# Mutating a nanobody against a DUF4440 protein

The target was a DUF4440 domain-containing protein from Bacillales, and the sequence used may represent just one domain of it.

Target sequence: MDETIIIACEERLRSAMLSSNVEVLDELIADDLIFVNQFGQILSKEIDLEAHRSGNLKITEIDILDQRIRLFDMLAVTVTRVTLTGIFGTPFEGEFCYTRVWECRIGKWKIVSGHCSSVA

Starting nanobody sequence: QVQLQESGGGLVQAGGSLRLSCAASGSTLIPDVMGWYRQAPGKLRELVAAIFDDGSTKYADSVKGRFTISRDNAKNTVYLQMNSLKAEDTAVYYCNAQNNLLSISLDYWGQGTQVTVSS

Folding the sequences together gives this model.
Amino acid sequence: MDETIIIACEERLRSAMLSSNVEVLDELIADDLIFVNQFGQILSKEIDLEAHRSGNLKITEIDILDQRIRLFDMLAVTVTRVTLTGIFGTPFEGEFCYTRVWECRIGKWKIVSGHCSSVA
Amino acid sequence: QVQLQESGGGLVQAGGSLRLSCAASGSTLIPDVMGWYRQAPGKLRELVAAIFDDGSTKYADSVKGRFTISRDNAKNTVYLQMNSLKAEDTAVYYCNAQNNLLSISLDYWGQGTQVTVSS
């Protein structure tokens, strides 16, 4: 498996985030996602989907500054540093770094875990 | 921009009580979690109490039974009722609010309010 497939997955995700395309986001994010906050709570993908669906989260610009990909057999880890512009209740702008774990499931790549950090 | 405005700090005798308030302004979005942290001189900042959007709470062991966190989602305000205060509770108390999503994770901090407990 080469990086080209994972780059395409990350770009498909980027496009869906920009358009709040909940159908594509739902396809790209695994139902058994493990995503935790600072308090160790496991958060479901539905919270993320609802933020897009409701219009509370609207990302208007995602510029990739750097992207690193590490490939395994049926897994890939990406680290994508970006600048973002958008609205999440109120306007925000800044630099963020995403770690995502992608797993190949029956020929489809899905996000099974991740983390988003703002970069000071 | 979201701003957190803290109030209610001050000087109090040991055994006394204080009530801290923190209002989040600049957004109508209800934070997933709001909470209080404190930092005493020469120590790391530590969690005091957190309250989640479902009403569940978490407390540091050192404050359980003495402190109560609550929130008013309509006002985006979190409160910390501090009873039976001890000298070791002396610290700057910081309000924190967070929204944590796979798509974006944002957190906000207040500027801090001093709580001083005299013996």

The site on the target combined a hydrophobic patch (L57, F88, F92 and F96), a polar cluster (D48, H52 and Y98) and a loop bearing Q38 and F39. The binder, a 119-residue nanobody, reached all three with its third binding loop, CDR3. Its CDR1 lay against target G89 and its neighbours, while CDR2 met target F39 and Q41.

All structures and binding outcomes here were computational estimates, and none was measured. Each design was made from the running best, initially the starting sequence, and mutations always refer to the binder.

## S103A + S105L

Under S103A + S105L, predicted affinity for the target fell sharply. In CDR3, the S103 side chain had hydrogen-bonded to target D48 and H52, and S105 had rested against target C116. Alanine lacks the hydroxyl for those bonds and leucine adds bulk, so either could have been responsible. The mutant could not be placed reliably on the target.

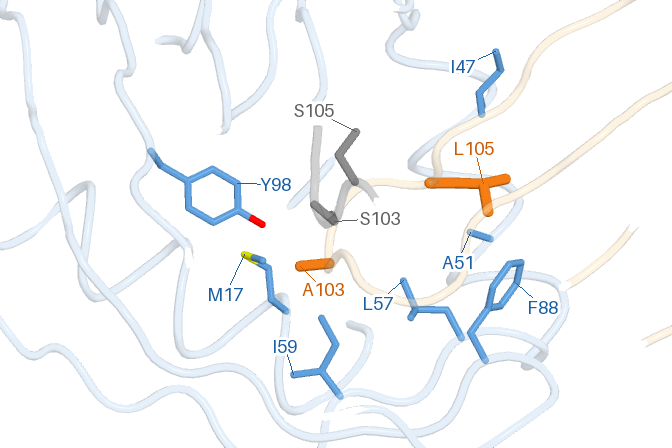
S103A + S105L near target A51, L57 and Y98, with old side chains gray, new ones orange and target residues blue. The close-ups each come from a single predicted structure, whose polar contacts are dashed; the discussion ignores those that don't recur across predictions.

## L29R + L106S

The L29R + L106S mutations severely compromised predicted affinity. L29 in CDR1 had touched target N56, F88 and G89, while L106 in CDR3 had lain against target F88, F92 and F96. No dependable binding mode emerged, plausibly because a charged arginine and a small serine were poor covers for aromatic rings.

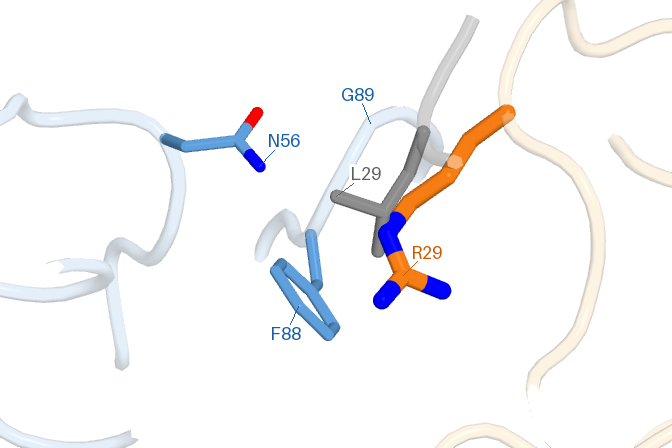
L29R beside target N56, F88 and G89.

## F52M + L102I

F52M + L102I was predicted to leave the nanobody binding more tightly. In CDR2, M52 kept the contact with target Q41, though not with F39 in this model. In CDR3, I102 retained target L33, F35 and D48 and exchanged I29 and G114 for K45. Binder T28 also gained a backbone hydrogen bond to target G89. Isoleucine branches nearer the backbone than leucine, which may have seated the loop better. Both mutations entered the running best.

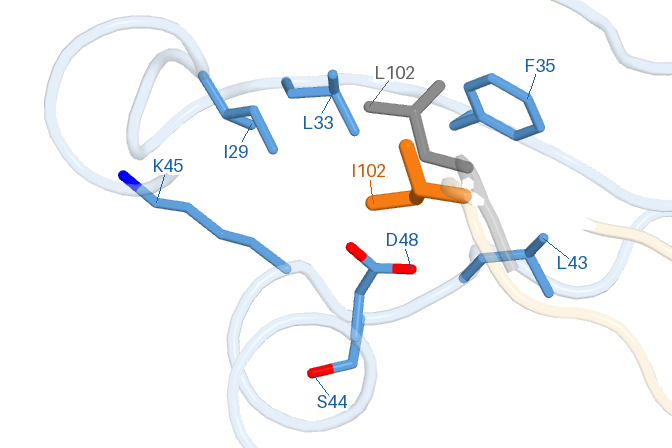
L102I among target I29, L33, F35, K45 and D48.

## S27P + N99T

Under S27P + N99T, computed affinity went down. P27 pressed against target G89 and T90, which serine had only grazed, and T99 in CDR3 still met target F88. However, the backbone bonds from binder G26 and T28 to target T90 and G89 disappeared. Proline's rigid ring may have bent CDR1 out of position.

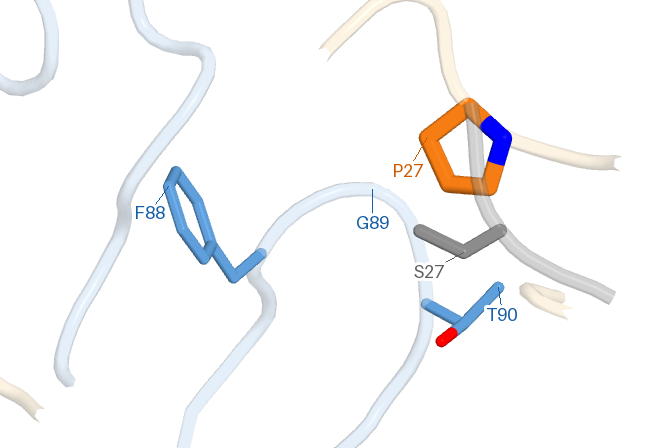
S27P beside target F88, G89 and T90.

## S103N + I104N

The S103N + I104N mutations greatly weakened modelled binding, and no trustworthy complex was obtained. I104 had nestled among target L57, L84, F88, F92 and F96, where a polar amide would find little to bond with. Asparagine at binder position 103 may also have been too long to reproduce serine's hydrogen bonds.

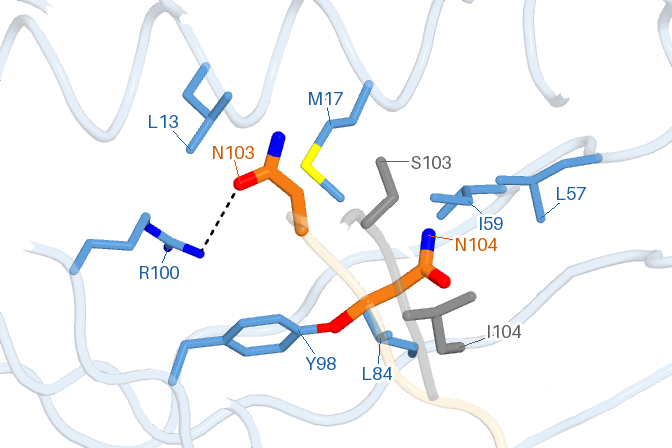
S103N + I104N with target M17, L57, L84 and Y98.

## I104Y + S105F

I104Y + S105F left the nanobody binding far less tightly in the prediction. I104 had occupied the hydrophobic patch, whereas S105 had only brushed target F96 and C116. Adjacent aromatic rings may have overcrowded this stretch of CDR3, but the binder's placement was too uncertain to tell.

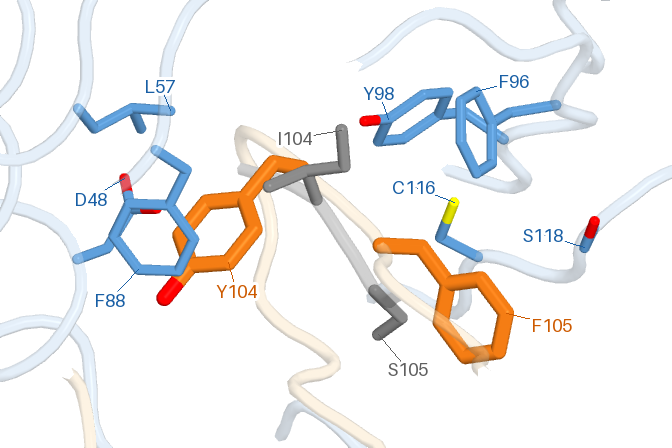
I104Y + S105F with target L57, F88, F96 and C116.

## T28R + L101F

Under T28R + L101F, predicted affinity dropped steeply. F101 in CDR3 kept leucine's contacts with target I47, D48, A51 and F88 but lost L57. R28 gave up the backbone bond to target G89 and found no stable partner, while binder V2 and G26 let go of target T90. Either larger side chain could have displaced this edge of the interface.

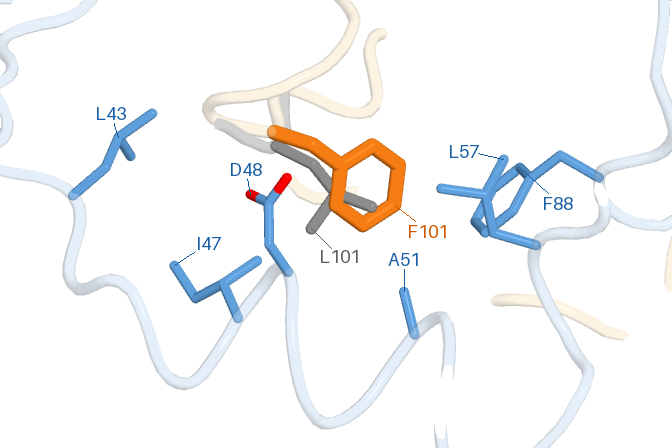
L101F near target I47, D48, A51, L57 and F88.

## S56T + I102L

The S56T + I102L mutations compromised computed affinity. Position 56 in CDR2 made no lasting contact with either side chain. Restoring L102 removed the contact with target K45, and the bond from binder T28 to target G89 vanished too. This reversal suggested that isoleucine had contributed to the earlier gain, although S56T prevented a clean comparison.

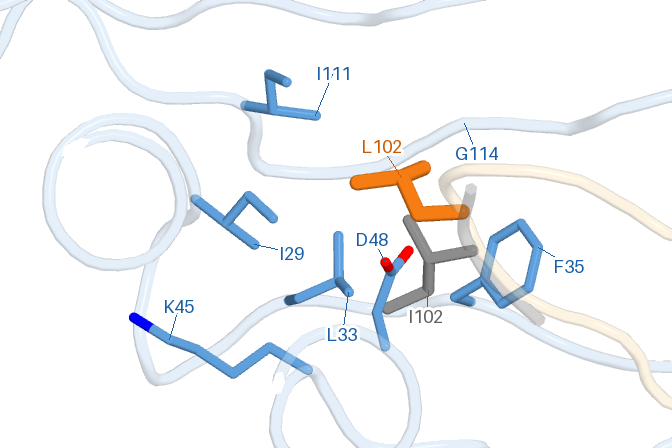
I102L among target I29, L33, F35, K45 and I111.

## S103N + L106W

S103N + L106W was expected to leave binding much weaker, and it yielded no reliable arrangement of the two proteins. Asparagine again replaced the hydroxyl that bonded to target D48 and H52. Tryptophan kept binder position 106 hydrophobic but may have been too large for leucine's place against target F88, F92 and F96.

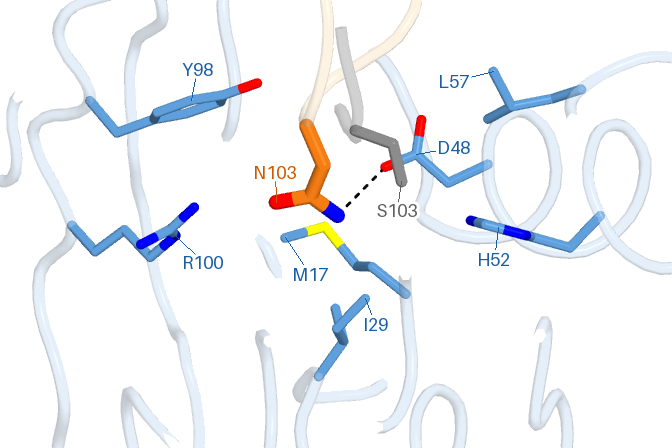
S103N near target D48, H52 and Y98.

## P31F + N99Y

Under P31F + N99Y, predicted affinity went up. Neither proline nor phenylalanine at CDR1 position 31 engaged the target consistently. Y99 met target F88, as asparagine had, and a ring plausibly made a better partner for that aromatic surface. Yet binder L101 lost target I47, D48 and A51, so the contacts did not fully explain the gain. Both mutations joined F52M + L102I in the running best.

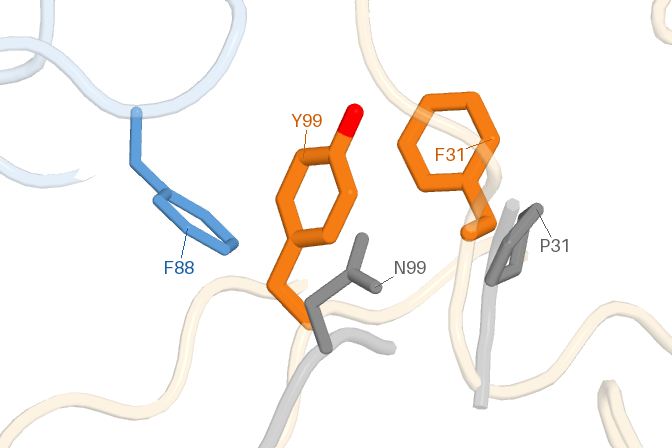
P31F + N99Y shown with target F88.

## Y99R + S103M

The Y99R + S103M mutations cut modelled affinity drastically. R99 still touched target F88. M103 kept the backbone bonds to target D48 and Y98 and reached L13 and M17, but lost the side-chain bond to D48. CDR1's backbone bonds also went. The added hydrophobic contacts apparently could not make up for these changes.

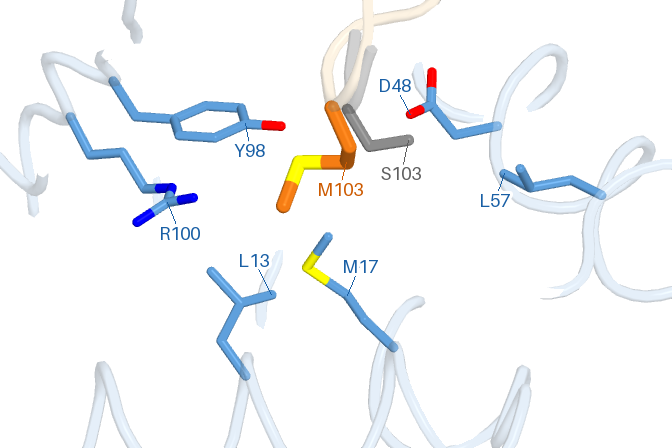
S103M with target L13, M17, D48 and Y98.

## S27D + Q98A

By prediction, S27D + Q98A left the nanobody binding less tightly. D27, like serine, only skimmed target G89 and T90, but the neighbouring CDR1 backbone bonds were lost. In CDR3, alanine could not replace the hydrogen bond from Q98 to target Q38. Either loss may have mattered.

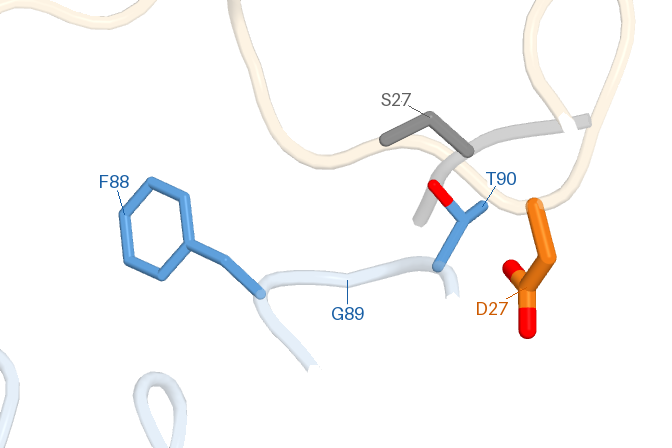
S27D beside target F88, G89 and T90.

## Y99E + S103H

Under Y99E + S103H, computed affinity plunged, and the binder had no convincing position on the target. Glutamate put a charge where tyrosine had covered target F88. Histidine can form hydrogen bonds, but its ring may not have fitted where serine had bonded to target D48.

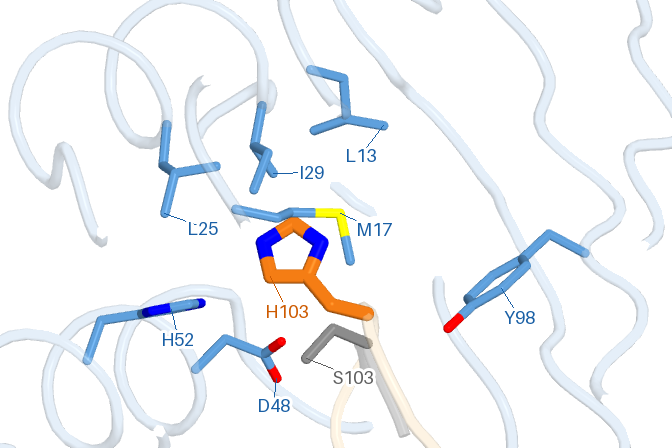
S103H near target M17, D48, H52 and Y98.

## G26V + Y99F

The G26V + Y99F mutations left predicted affinity about the same, and the running best was retained. F99 preserved the contact with target F88, suggesting that tyrosine's hydroxyl was dispensable. V26 lost glycine's backbone bond to target T90, and binder T28 lost its bond to target G89. Those bonds therefore seemed not to be essential, although new contacts from binder N100 and I104 may have compensated.

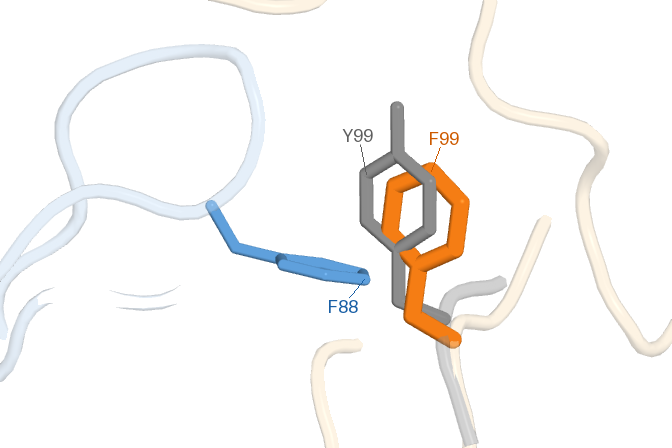
Y99F beside target F88.

## V33E + Y99E

V33E + Y99E was modelled as binding far less tightly. In CDR1, E33 traded valine's packing against target F39 for a hydrogen bond to target Q41. Binder A50 and M52 also lost target F39, and binder Q98 lost its bond to target Q38. E99 remained against target F88. Replacing the partners of both rings with charged groups was a likely cost.

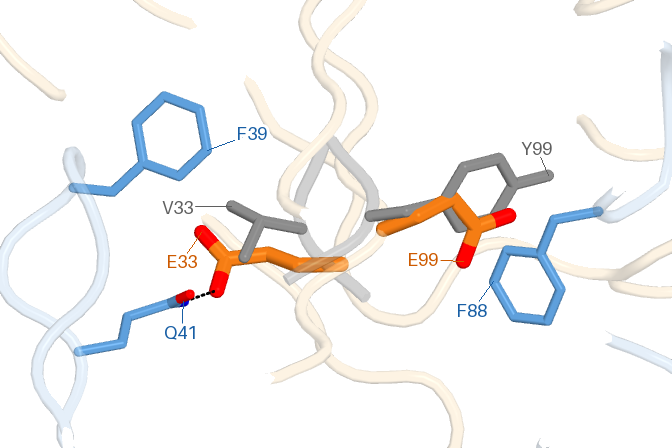
V33E + Y99E with target F39, Q41 and F88.

## L101Y + S105E

Under L101Y + S105E, expected affinity declined. Y101 added target I47, D48 and A51 to leucine's contact with F88, while E105, like serine, hardly reached target F96 and C116. The contacts offered no clear explanation, though holding a charge near a hydrophobic surface may have been unfavorable.

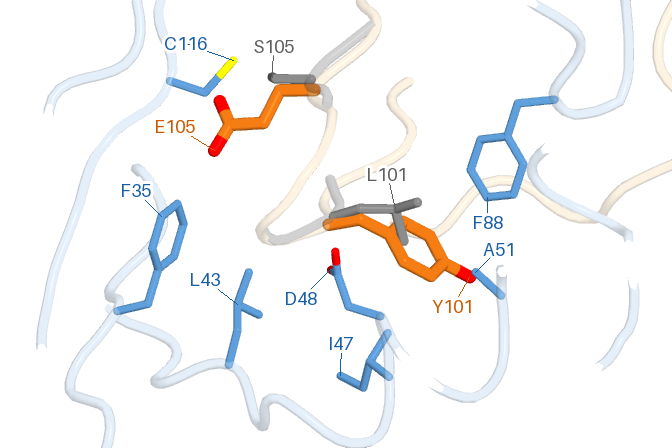
L101Y + S105E with target I47, D48, A51, F88 and C116.

## Q98L + Y99E

The Q98L + Y99E mutations badly compromised predicted affinity. L98 lay against target Q38 and F39 but could not form glutamine's hydrogen bond, and CDR1 lost its backbone bonds. E99 again touched target F88. Every design containing it fared much worse, which pointed to a poor match between carboxylate and ring, although it was never tested alone.

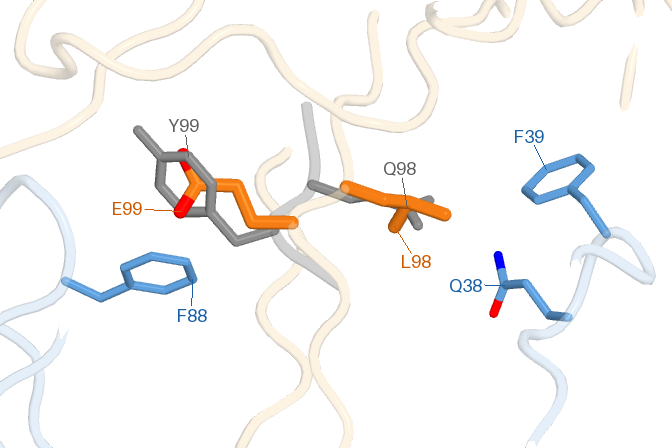
Q98L + Y99E with target Q38, F39 and F88.

## S105N + D107E

S105N + D107E was predicted to leave the nanobody binding more tightly. Where serine had made only glancing contact, N105 settled against target C116 and hydrogen-bonded to its backbone. E107 just reached target Q38, whereas aspartate had lacked a steady partner, and binder N100 gained target N37 and L43. The amide's extra reach was a plausible cause, though the mutations were not separated. Both were kept.

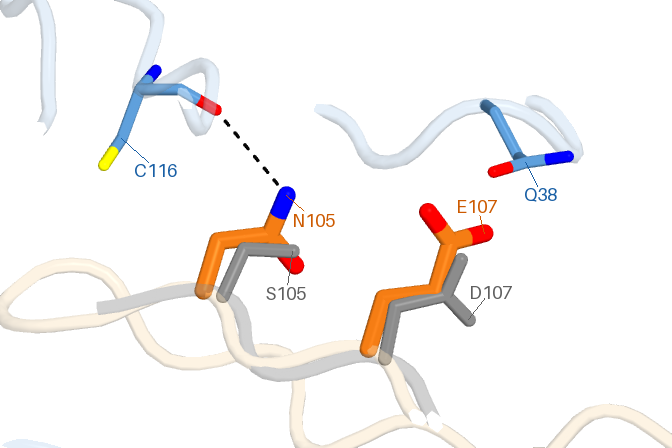
S105N + D107E with target Q38 and C116.

## What the target wanted from a binder

The best design overall carried P31F + F52M + N99Y + L102I + S105N + D107E. Its interface was modelled with confidence, and its predicted binding was far better than that of the starting nanobody.

Final sequence: QVQLQESGGGLVQAGGSLRLSCAASGSTLIFDVMGWYRQAPGKLRELVAAIMDDGSTKYADSVKGRFTISRDNAKNTVYLQMNSLKAEDTAVYYCNAQYNLISINLEYWGQGTQVTVSS

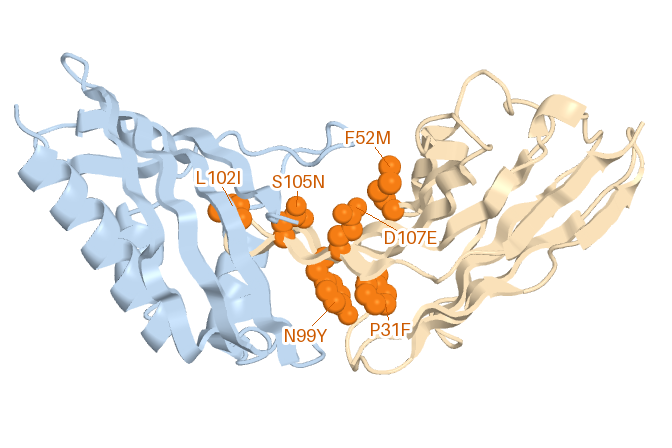
The whole final complex, with the target pale blue, the binder pale orange and side chains that differ from the start as orange spheres.

CDR3 carried most of the interface. Because mutations came in pairs, the preference at each position remained an inference. The predictions favored isoleucine at binder position 102 against target L33, F35 and K45, and a small serine at 103 bonding to target D48 and H52. They favored aliphatic side chains at binder positions 104 and 106 on the hydrophobic patch, with an aromatic ring at 99 and leucine at 101 against target F88. Neutral amides suited binder positions 98 and 105, which bonded to target Q38 and the backbone of C116.

Outside CDR3, the predictions favored keeping binder L29 against target F88, and binder V33, A50 and M52 around target F39. They disfavored designs that replaced binder S103, put charges at 29, 33 or 99, or placed polar or bulky aromatic residues at 104 or 106. Extra contacts alone did not ensure better predicted binding, which seemed to depend more on matching each side chain's size and polarity to its part of the site.